# Fitting a nanobody to a dihydrolipoamide acyltransferase

The target is the dihydrolipoamide acyltransferase component of the branched-chain alpha-keto acid dehydrogenase complex from Propionibacteriales, possibly just one domain of it.

Target sequence: MSTLHTTTIGDGPARVVFLHGLFGQGKNFTAVARAISDLATSTLVDLPNHGRSPWTEDHTYPALAASVAELLRELDAPVCLVGHSMGGKVAMRTALDFPELVERLMVVDISPAVGLGSNFGPFFDALCGLDLAALSSRFEADELLRDGIPSDTVRGFLMQNLRHEMGPDGHRHWRWQMNLDVLRRELDGGIADWPVTDAIYDGPVLWVAGETSPYVREDAAPTMRALFPKYVQVTVKGAGHWVHSEQPGPFITVLRHFLTI

Starting nanobody: QVQLQESGGGVVGPGGSLRLACAFSGRTFSSFIMAWFRQTPGEERDFVAAIAWSDGATSYGDFVEGRFTITRDNAKNTVNLQMNFLKPEDTADYYCAATEFLGPPGGYQYWGQGTQVTVSS

In silico complex, binder last:
């Protein structure tokens, strides 16, 4: 039985599962899931080491894909699997290793390639440096994190993971809802990695690239074609890496269309 | 604090070339995507090119059609845009921009003041 935390939205006939990226949660897809609720029943997943899902030590894409596959078997698979960034790599690996569970795949703004992990080091330095035991308020956390994370938008997003929750001692404690230790350790390893595979996913695949983002790499196109021979790509004008948040209208239009084929 | 300064704009004839530079300062260069945008008065800003600082991955706007090349120079903390075969429609203010890698939604967070490129016949 899967232990992943999920939220279900909508009651339409299509089965859609959303996988978030690093530092995210299933609720990042709430607006999208509501916008397709007439066509789909959507499952918003907290991946391992994120949100309200269990903390685990193995944060490799094969292990993450196996955890998702366990969930999909409980959800009347096959499903439409949608993954963003890190979740896109998990979604790709799930489709490759467990093709019978995935009816169609959407990959949002990431390539099946090694790289990009080390850029998050400074964020981990700031987050891990916050003395949670001494923290008196969310406002204080915001001030203390400002030097290491100067962008208000980035800091606000990361602080969505800062929780003030009842502990076993009956007192409220500040905690990070995500497993910073494992995620930091795996940043240049599992998270940045793309383990080699000979598998092929022969179902429909849609790659959704943000126009201003370099992360659907031109040099990855041969690998993308070898792994996913039926893929088609669209580029969303005006969108960066967070396509579904920066250009929600075009993204939802593309997703609704993809669900009807 | 991240600061961006463009240079290299000017006037050139059709078919000519220009090289724009964006000097940047601040910490955490490995965490940035650097980009060039352009804007003609009365129009929305157009995406020109982007480069990920960490691994050099690039993206280009459709109108570029292989004429422009974005590069990075780690030693000088600069991002450059080589523009070849310039056309009158390339006349615009060109802006350097930066955003944090795999950060939350919000588009590009840091902007320079711009440099003017004029392509006249």
């Amino acid at each position: 039985m899967s232990t992943l935390h999920t939220t279900t939205i909508g009651d339409g006939p299509a089965r859609v599962v959303f996988l978030h990226g690093l530092f995210g949660q299933g609720k990042n897809f709430t607006a999208v899931a509501r916008a397709i609720s007439d066509l789909a029943t959507s499952t918003l997943v907290d991946l391992p080491n994120h949100g309200r899902s269990p903390w685990t030590e193995d944060h490799t894409y094969p292990a993450l894909a196996a955890s998702v596959a366990e969930l999909l078997r409980e959800l009347d698979a096959p499903v439409c699997l949608v993954g963003h960034s890190m979740g896109g790599k998990v979604a790709m690996r799930t489709a490759l290793d467990f093709p019978e569970l995935v009816e169609r795949l959407m990959v949002v703004d990431i390539s099946p390639a090694v790289g990009l992990g080390s850029n998050f080091g400074p964020f981990f330095d700031a987050l891990c440096g916050l003395d949670l035991a001494a923290l008196s308020s969310r406002f204080e956390a915001d001030e203390l994190l400002r030097d290491g994370i100067p962008s208000d938008t980035v800091r606000g997003f990361l602080m969505q993971n800062l929780r003030h929750e009842m502990g076993p001692d009956g007192h409220r404690h500040w905690r990070w809802q995500m497993n910073l230790d494992v995620l930091r350790r795996e940043l240049d390893g599992g998270i940045a990695d793309w383990p080699v595979t000979d598998a092929i996913y022969d179902g429909p695949v849609l790659w959704v690239a943000g126009e201003t983002s370099p992360y659907v790499r031109e040099d990855a196109a041969p690998t993308m074609r070898a792994l996913f021979p039926k893929y088609v790509q669209v580029t969303v004008k005006g969108a960066g890496h967070w396509v579904h948040s920066e250009q929600p209208g075009p993204f939802i239009t593309v997703l609704r269309h993809f669900l009807t084929i | 604090q991240v600061q961006l300064q463009e240079s290299g704009g000017g006037v050139v004839g059709p078919g000519g070339s220009l090289r724009l530079a964006c000097a940047f300062s601040g910490r955490t260069f490995s965490s940035f995507i650097m980009a060039w945008f352009r804007q003609t008065p009365g129009e929305e800003r157009d995406f020109v090119a982007a480069i990920a600082w960490s691994d050099g991955a690039t993206s280009y706007g459709d109108f570029v059609e292989g004429r422009f090349t974005i590069t990075r120079d780690n030693a000088k903390n600069t991002v450059n845009l080589q523009m070849n075969f310039l056309k009158p429609e390339d006349t615009a203010d060109y802006y350097c921009a930066a955003t944090e890698f795999l950060g939350p939604p919000g588009g590009y967070q840091y902007w320079g003041q711009g440099t003017q490129v004029t392509v006249s016949s």

The site combines helical target residues, including N119, F120 and F123, with loops carrying P214, Y215, R217 and W242. Numbering is sequential along each chain, not an antibody scheme.

All structures and outcomes here are computed, so each verdict comes from a prediction rather than an experiment. Each mutant is made from, and compared with, the best design so far. Substitutions are always in the binder.

## CDR3 and its neighbouring loops

Q: In CDR1, S31 rests against target N119. In CDR3, P105 meets target S245 and Q109 hydrogen-bonds to target S151. Is predicted binding lower or higher after S31→T/P105→G/Q109→E?

A: Higher, and all three substitutions carry forward. T31 stays against N119, while G105 and E109 only graze the target. Binder F101 trades target Y215 for F123 and V154, so the benefit may come from CDR3 resettling.

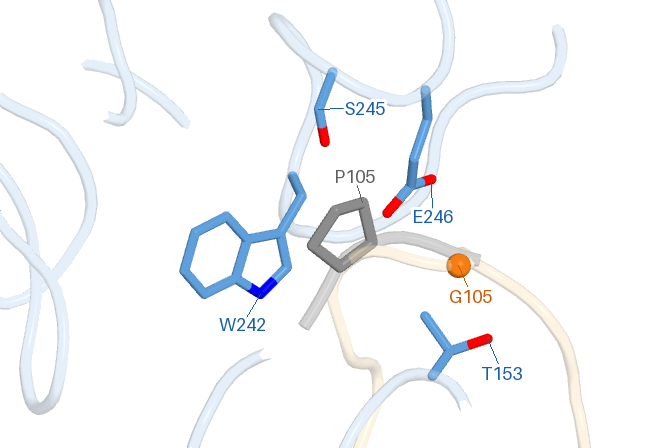
P105→G near target T153, W242, S245 and E246, with the old side chain gray, the new one orange and target residues blue. Each close-up shows one of several predicted models, with close polar atoms joined by dashes; the text follows the consensus of the predictions, so the two can differ.

Q: T31 contacts target N119, and F101 lies against target F120, F123 and V154. What happens to binding in the T31→G/F101→N mutant?

A: It likely goes down. The binder shifts, G31 makes only glancing contacts, and N101 sits against target H241. A small polar amide is probably a poor replacement for a ring among hydrophobic side chains.

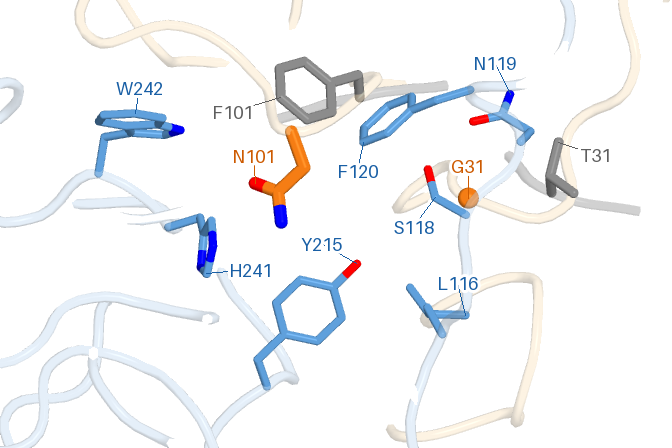
F101→N and T31→G, with target residues including N119, F120 and H241.

Q: F101 occupies that same hydrophobic patch, while G105 brushes target T153 and E246. How should F101→D/G105→D affect complex formation?

A: It is predicted to be strongly disfavoured. No reliable pose emerges, but burying one carboxylate and placing another near target E246 could both be costly.

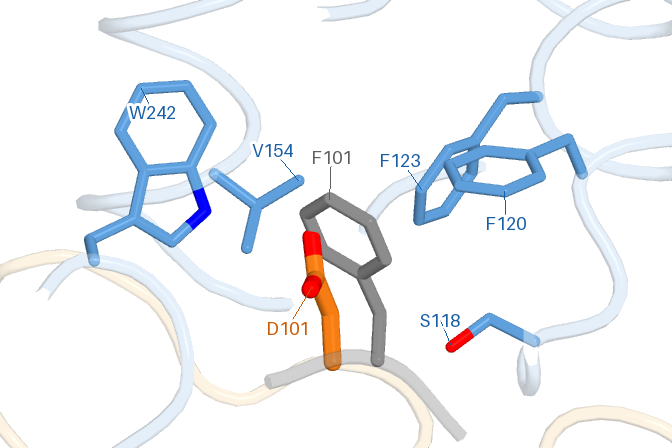
F101→D laid onto the earlier design's pose, with target residues including F120, F123 and V154.

Q: D55 in CDR2 forms a salt bridge with target R217. L102 touches target S213 and makes a backbone hydrogen bond to target W242. Does D55→Y/L102→N lower or raise predicted binding?

A: It lowers it. Y55 leans on target Y215, and N102 keeps the backbone bond but leaves S213. Losing the charge pair, the greasy leucine or both may be responsible.

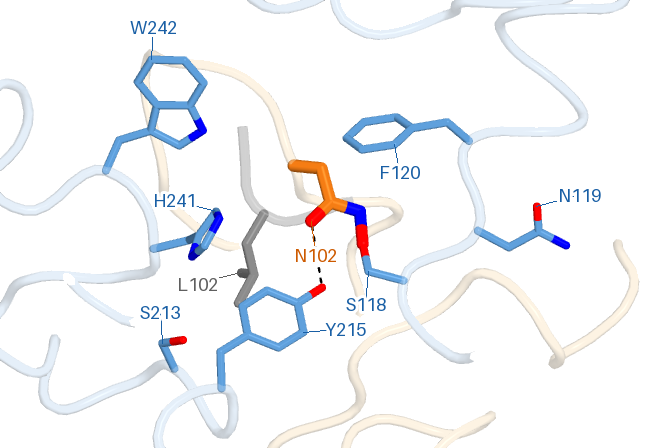
L102→N, with target residues including F120, S213 and W242.

Q: T31 meets target N119, A57 meets target P214 and R217, and F101 sits in the hydrophobic patch. What happens to binding with T31→K/A57→H/F101→Y?

A: It likely falls. K31 hardly reaches N119, although H57 hydrogen-bonds to R217 and Y101 retains the patch. Binder L102 loses its backbone bond to target W242, suggesting that the larger residues disturb how CDR3 sits.

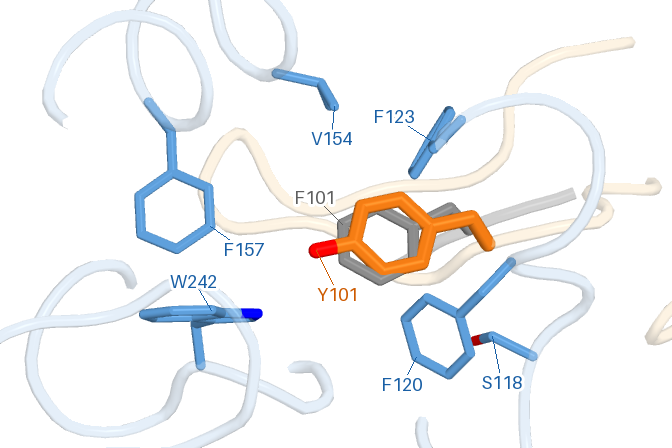
F101→Y, with target residues including S118, F120, F123 and V154.

## Around CDR1 and CDR2

Q: T28 has no consistent target contact, and A57 rests on target P214 and R217. What does T28→I/A57→S do to complex formation?

A: It is predicted to be favoured, making this the best design so far. I28 also lacks a steady partner and S57 touches only lightly, so their own contacts don't explain the gain. The pose shifts, however, and closer CDR1 packing may help: binder F29, S30 and T31 gain contacts with target P150, N119 and F123, respectively.

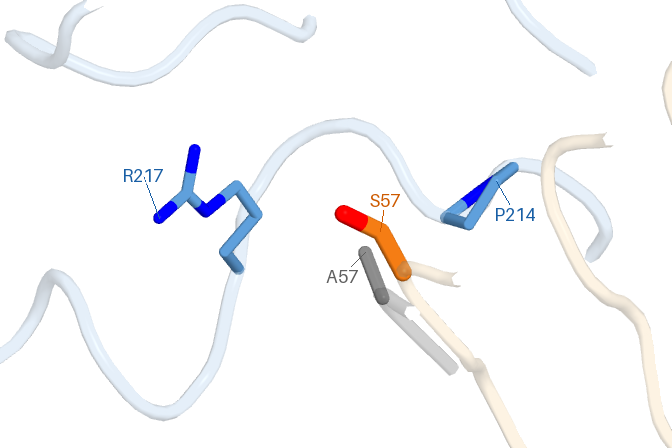
A57→S beside target P214 and R217.

Q: S30 now sits against target N119, and S57 skims target P214 and R217. Is predicted binding lower or higher after S30→G/S57→R?

A: Lower. G30 keeps little contact with N119. R57 lies against target P214, Y215 and R217, but repulsion between the two arginines may outweigh that packing.

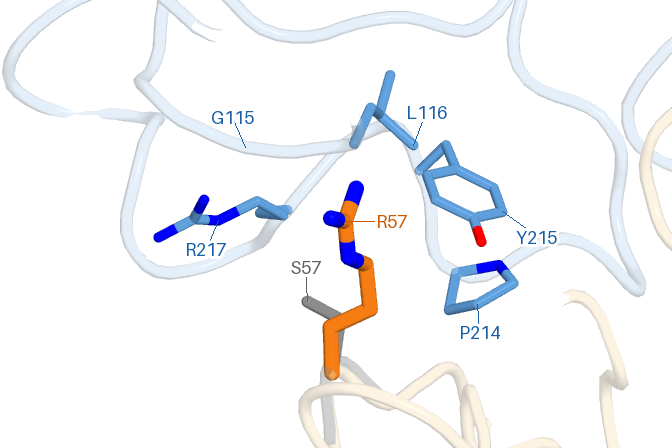
S57→R, with target residues including P214, Y215 and R217.

Q: In the current pose, D55 contacts target L116, and G107 in CDR3 grazes target E246. What happens to binding with D55→A/G107→D?

A: It likely drops sharply. Neither new residue finds a steady partner, and the binder moves, giving up its recent CDR1 contacts. Repulsion between D107 and target E246 could contribute.

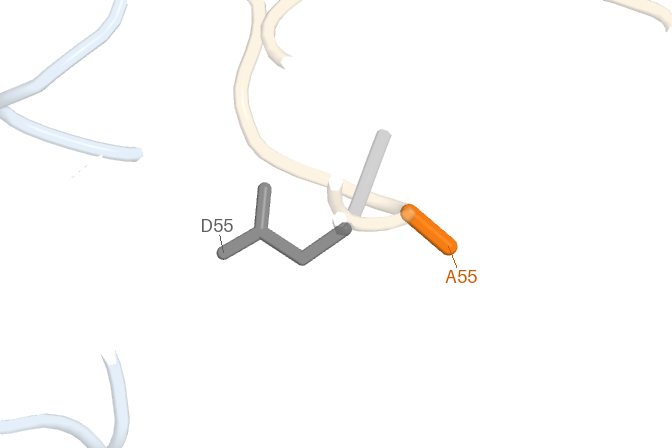
D55→A with the old binder laid onto the new pose, and no target residue close enough to draw.

## The aromatic patch and its rim

Q: I51 lightly touches target P214, while P104 nestles against target F157 and W242. How should I51→V/P104→G affect complex formation?

A: It is predicted to be strongly disfavoured. V51 has no lasting contact, and G104 leaves F157 and only brushes W242. Proline probably supplies both a surface for those rings and useful loop stiffness.

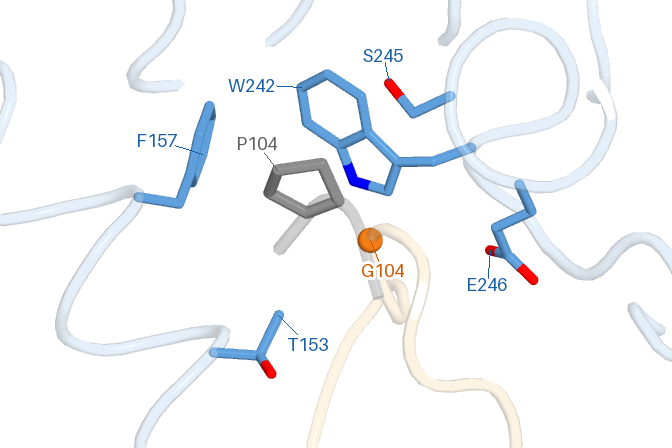
P104→G, with target residues including T153, F157 and W242.

Q: E100 lies against target F123 and V154. F101 contacts target F120, Y215 and H241, with a backbone hydrogen bond to W242. Does E100→H/F101→I lower or raise predicted binding?

A: It raises it, and both substitutions are kept. Those contacts persist and I101 adds target L116, although binder G103 loses its backbone bond to W242. Removing an acid from a hydrophobic surface may help, as may the fit of branched isoleucine.

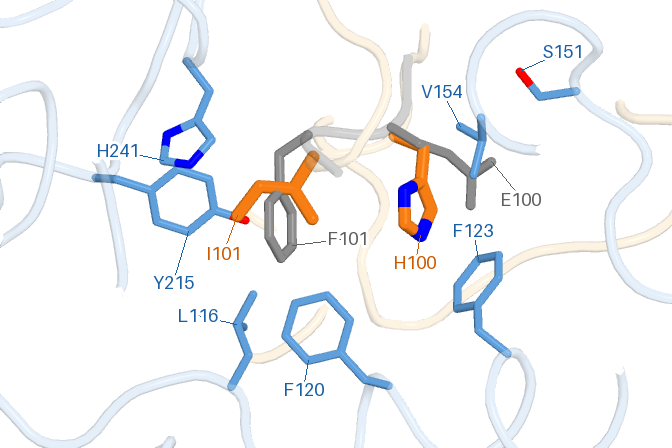
F101→I and E100→H, with target residues including L116, F120, F123 and V154.

Q: F29 rests on target P122, F123 and P150, while S54 skims target L116 and N119. What happens to binding in the F29→E/S54→A mutant?

A: It likely goes down. A54 meets target G117, but E29 only grazes target F123 and G148. Glutamate seems unable to replace a ring on this nonpolar surface.

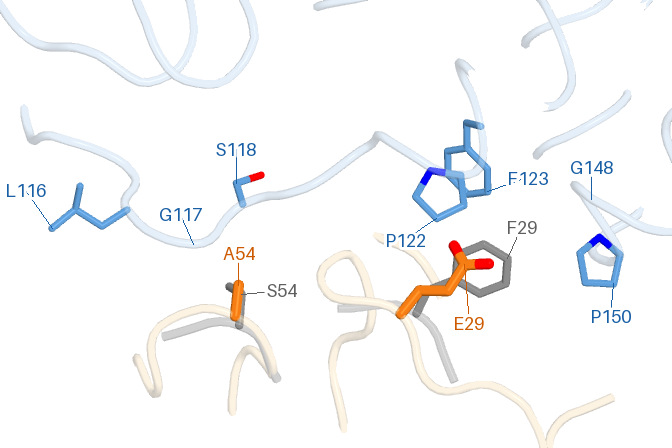
F29→E and S54→A, with target residues including G117, P122, F123 and P150.

Q: G105 brushes target W242, S245 and E246, and E109 now hydrogen-bonds to target S151. What does G105→R/E109→R do to complex formation?

A: It is predicted to be heavily disfavoured, and the binder cannot be placed with confidence. Arginine may crowd the loop at 105, and at 109 it removes a hydrogen-bond acceptor.

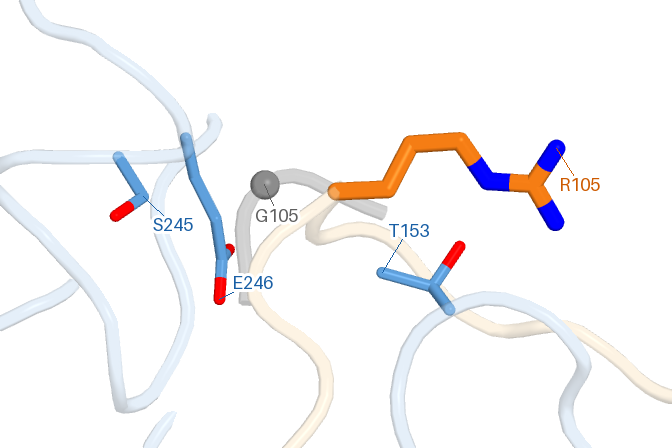
G105→R near target T153, S245 and E246.

Q: S30 hydrogen-bonds to target N119, and P104 sits against target F157 and W242. Is predicted binding lower or higher after S30→H/P104→Y?

A: Much lower. H30 touches N119 without the hydrogen bond, while Y104 keeps both aromatic partners and adds target S245. The extra contact apparently cannot offset losing the bond, proline's shape or both.

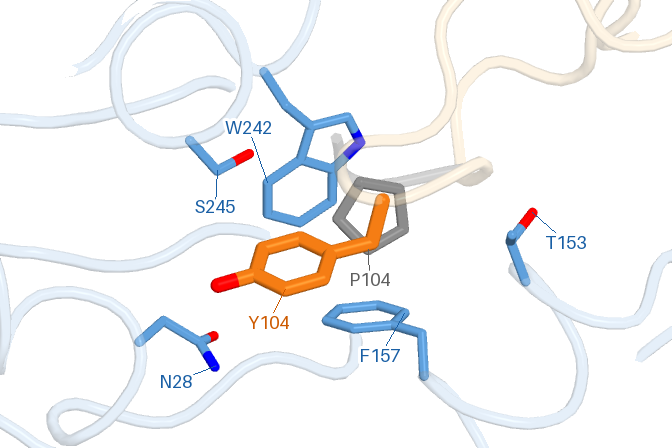
P104→Y, with target residues including F157, W242 and S245.

## Along the target's E211 and S151 loops

Q: F29 covers target P122, F123 and P150. S59 touches target P214 and hydrogen-bonds to the backbone of target E211. What happens to binding with F29→T/S59→D?

A: It likely falls steeply, with no dependable pose to inspect. Threonine offers less nonpolar surface, while aspartate lacks serine's donor hydroxyl and may be repelled by E211.

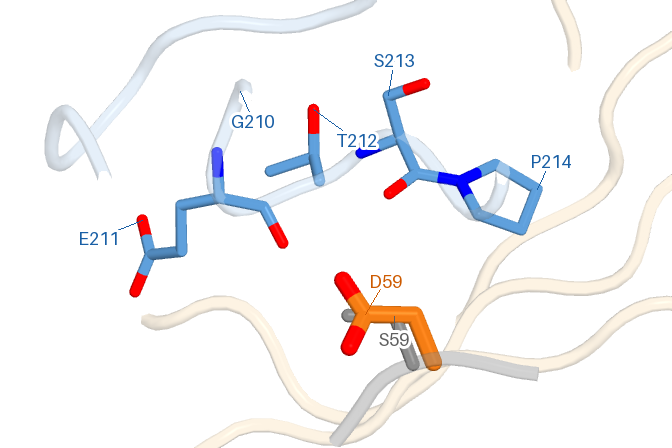
S59→D, with target residues including E211, T212 and P214.

Q: H100 rests on target F123 and V154, and G107 just reaches target E246. How should H100→M/G107→H affect complex formation?

A: It is predicted to be strongly disfavoured, and the pose is too uncertain to explain why. Both mutants that replace G107 fare badly, hinting that the loop needs glycine's size or flexibility.

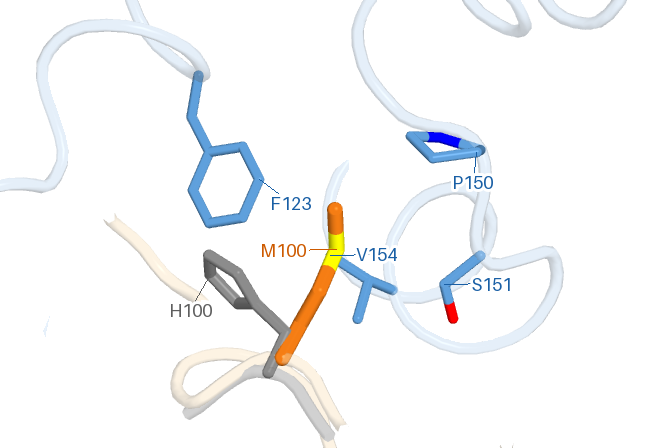
H100→M near target F123, P150, S151 and V154.

Q: H100 contacts target F123 and V154, while E109 hydrogen-bonds to target S151. Does H100→D/E109→Q lower or raise predicted binding?

A: It lowers it. D100 keeps only V154, Q109 loses the bond, and binder I101 slips off target L116 and F120. A short acid at 100 may unsettle the neighbouring hydrophobic packing.

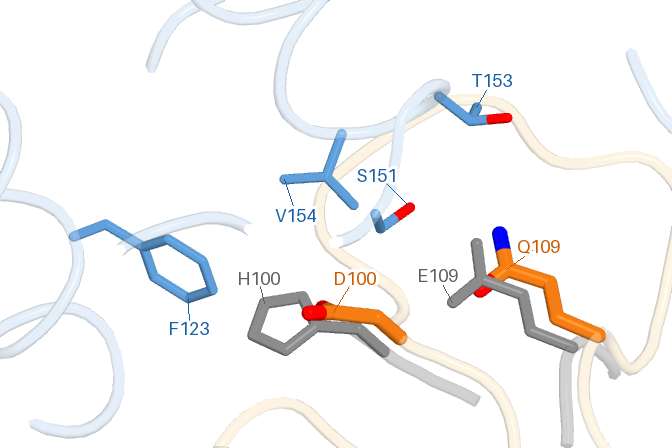
H100→D and E109→Q near target F123, S151, T153 and V154.

Q: A52 skims target P214 and Y215, while S59 meets P214 and bonds to the target's E211 backbone. What happens to binding with A52→W/S59→L?

A: It likely drops a long way, and no trustworthy pose results. Tryptophan may be too bulky here, and leucine's side chain cannot make serine's hydrogen bond.

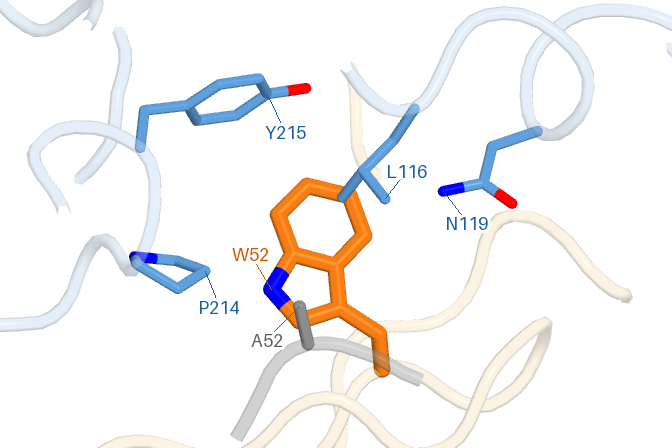
A52→W near target L116, N119, P214 and Y215.

## The whole interface

The best design overall carries T28→I/S31→T/A57→S/E100→H/F101→I/P105→G/Q109→E. It is predicted to bind far better than the starting nanobody, with a confidently modelled interface.

Final sequence: QVQLQESGGGVVGPGGSLRLACAFSGRIFSTFIMAWFRQTPGEERDFVAAIAWSDGSTSYGDFVEGRFTITRDNAKNTVNLQMNFLKPEDTADYYCAATHILGPGGGYEYWGQGTQVTVSS

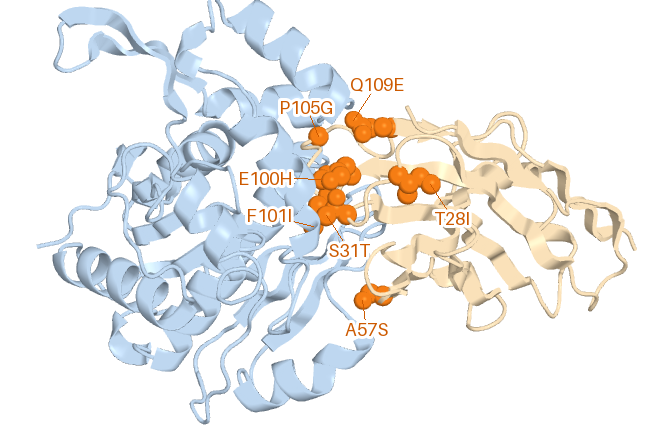
The final complex, with the target pale blue, the binder pale orange and side chains that differ from the start as orange spheres.

Every mutant combines substitutions, so preferences at individual positions are inferences. The predictions favour a largely hydrophobic CDR3 centre: I101 against target L116, F120 and Y215, L102 among target F23, F120, F123, V154 and F157, and P104 against target F157 and W242. Beside them, histidine appears to suit position 100 better than an acid, and the ring of F29 in CDR1 covers target P122, F123 and P150.

Around that centre, they favour matched polar partners: binder S30 with target N119, S59 with the target's E211 backbone, D55 with target R217, and E109 with target S151. Binder R27 and Y108 add hydrogen bonds to the target backbone, and I33, F37 and F47 add packing, though these positions are untested.

Finally, the predictions favour keeping binder positions 52 and 57 small, with glycine at 105 and 107. They argue against polar or charged residues at 29, 101 and 102, against positive charge beside target R217, and against giving up the binder's S59 or P104.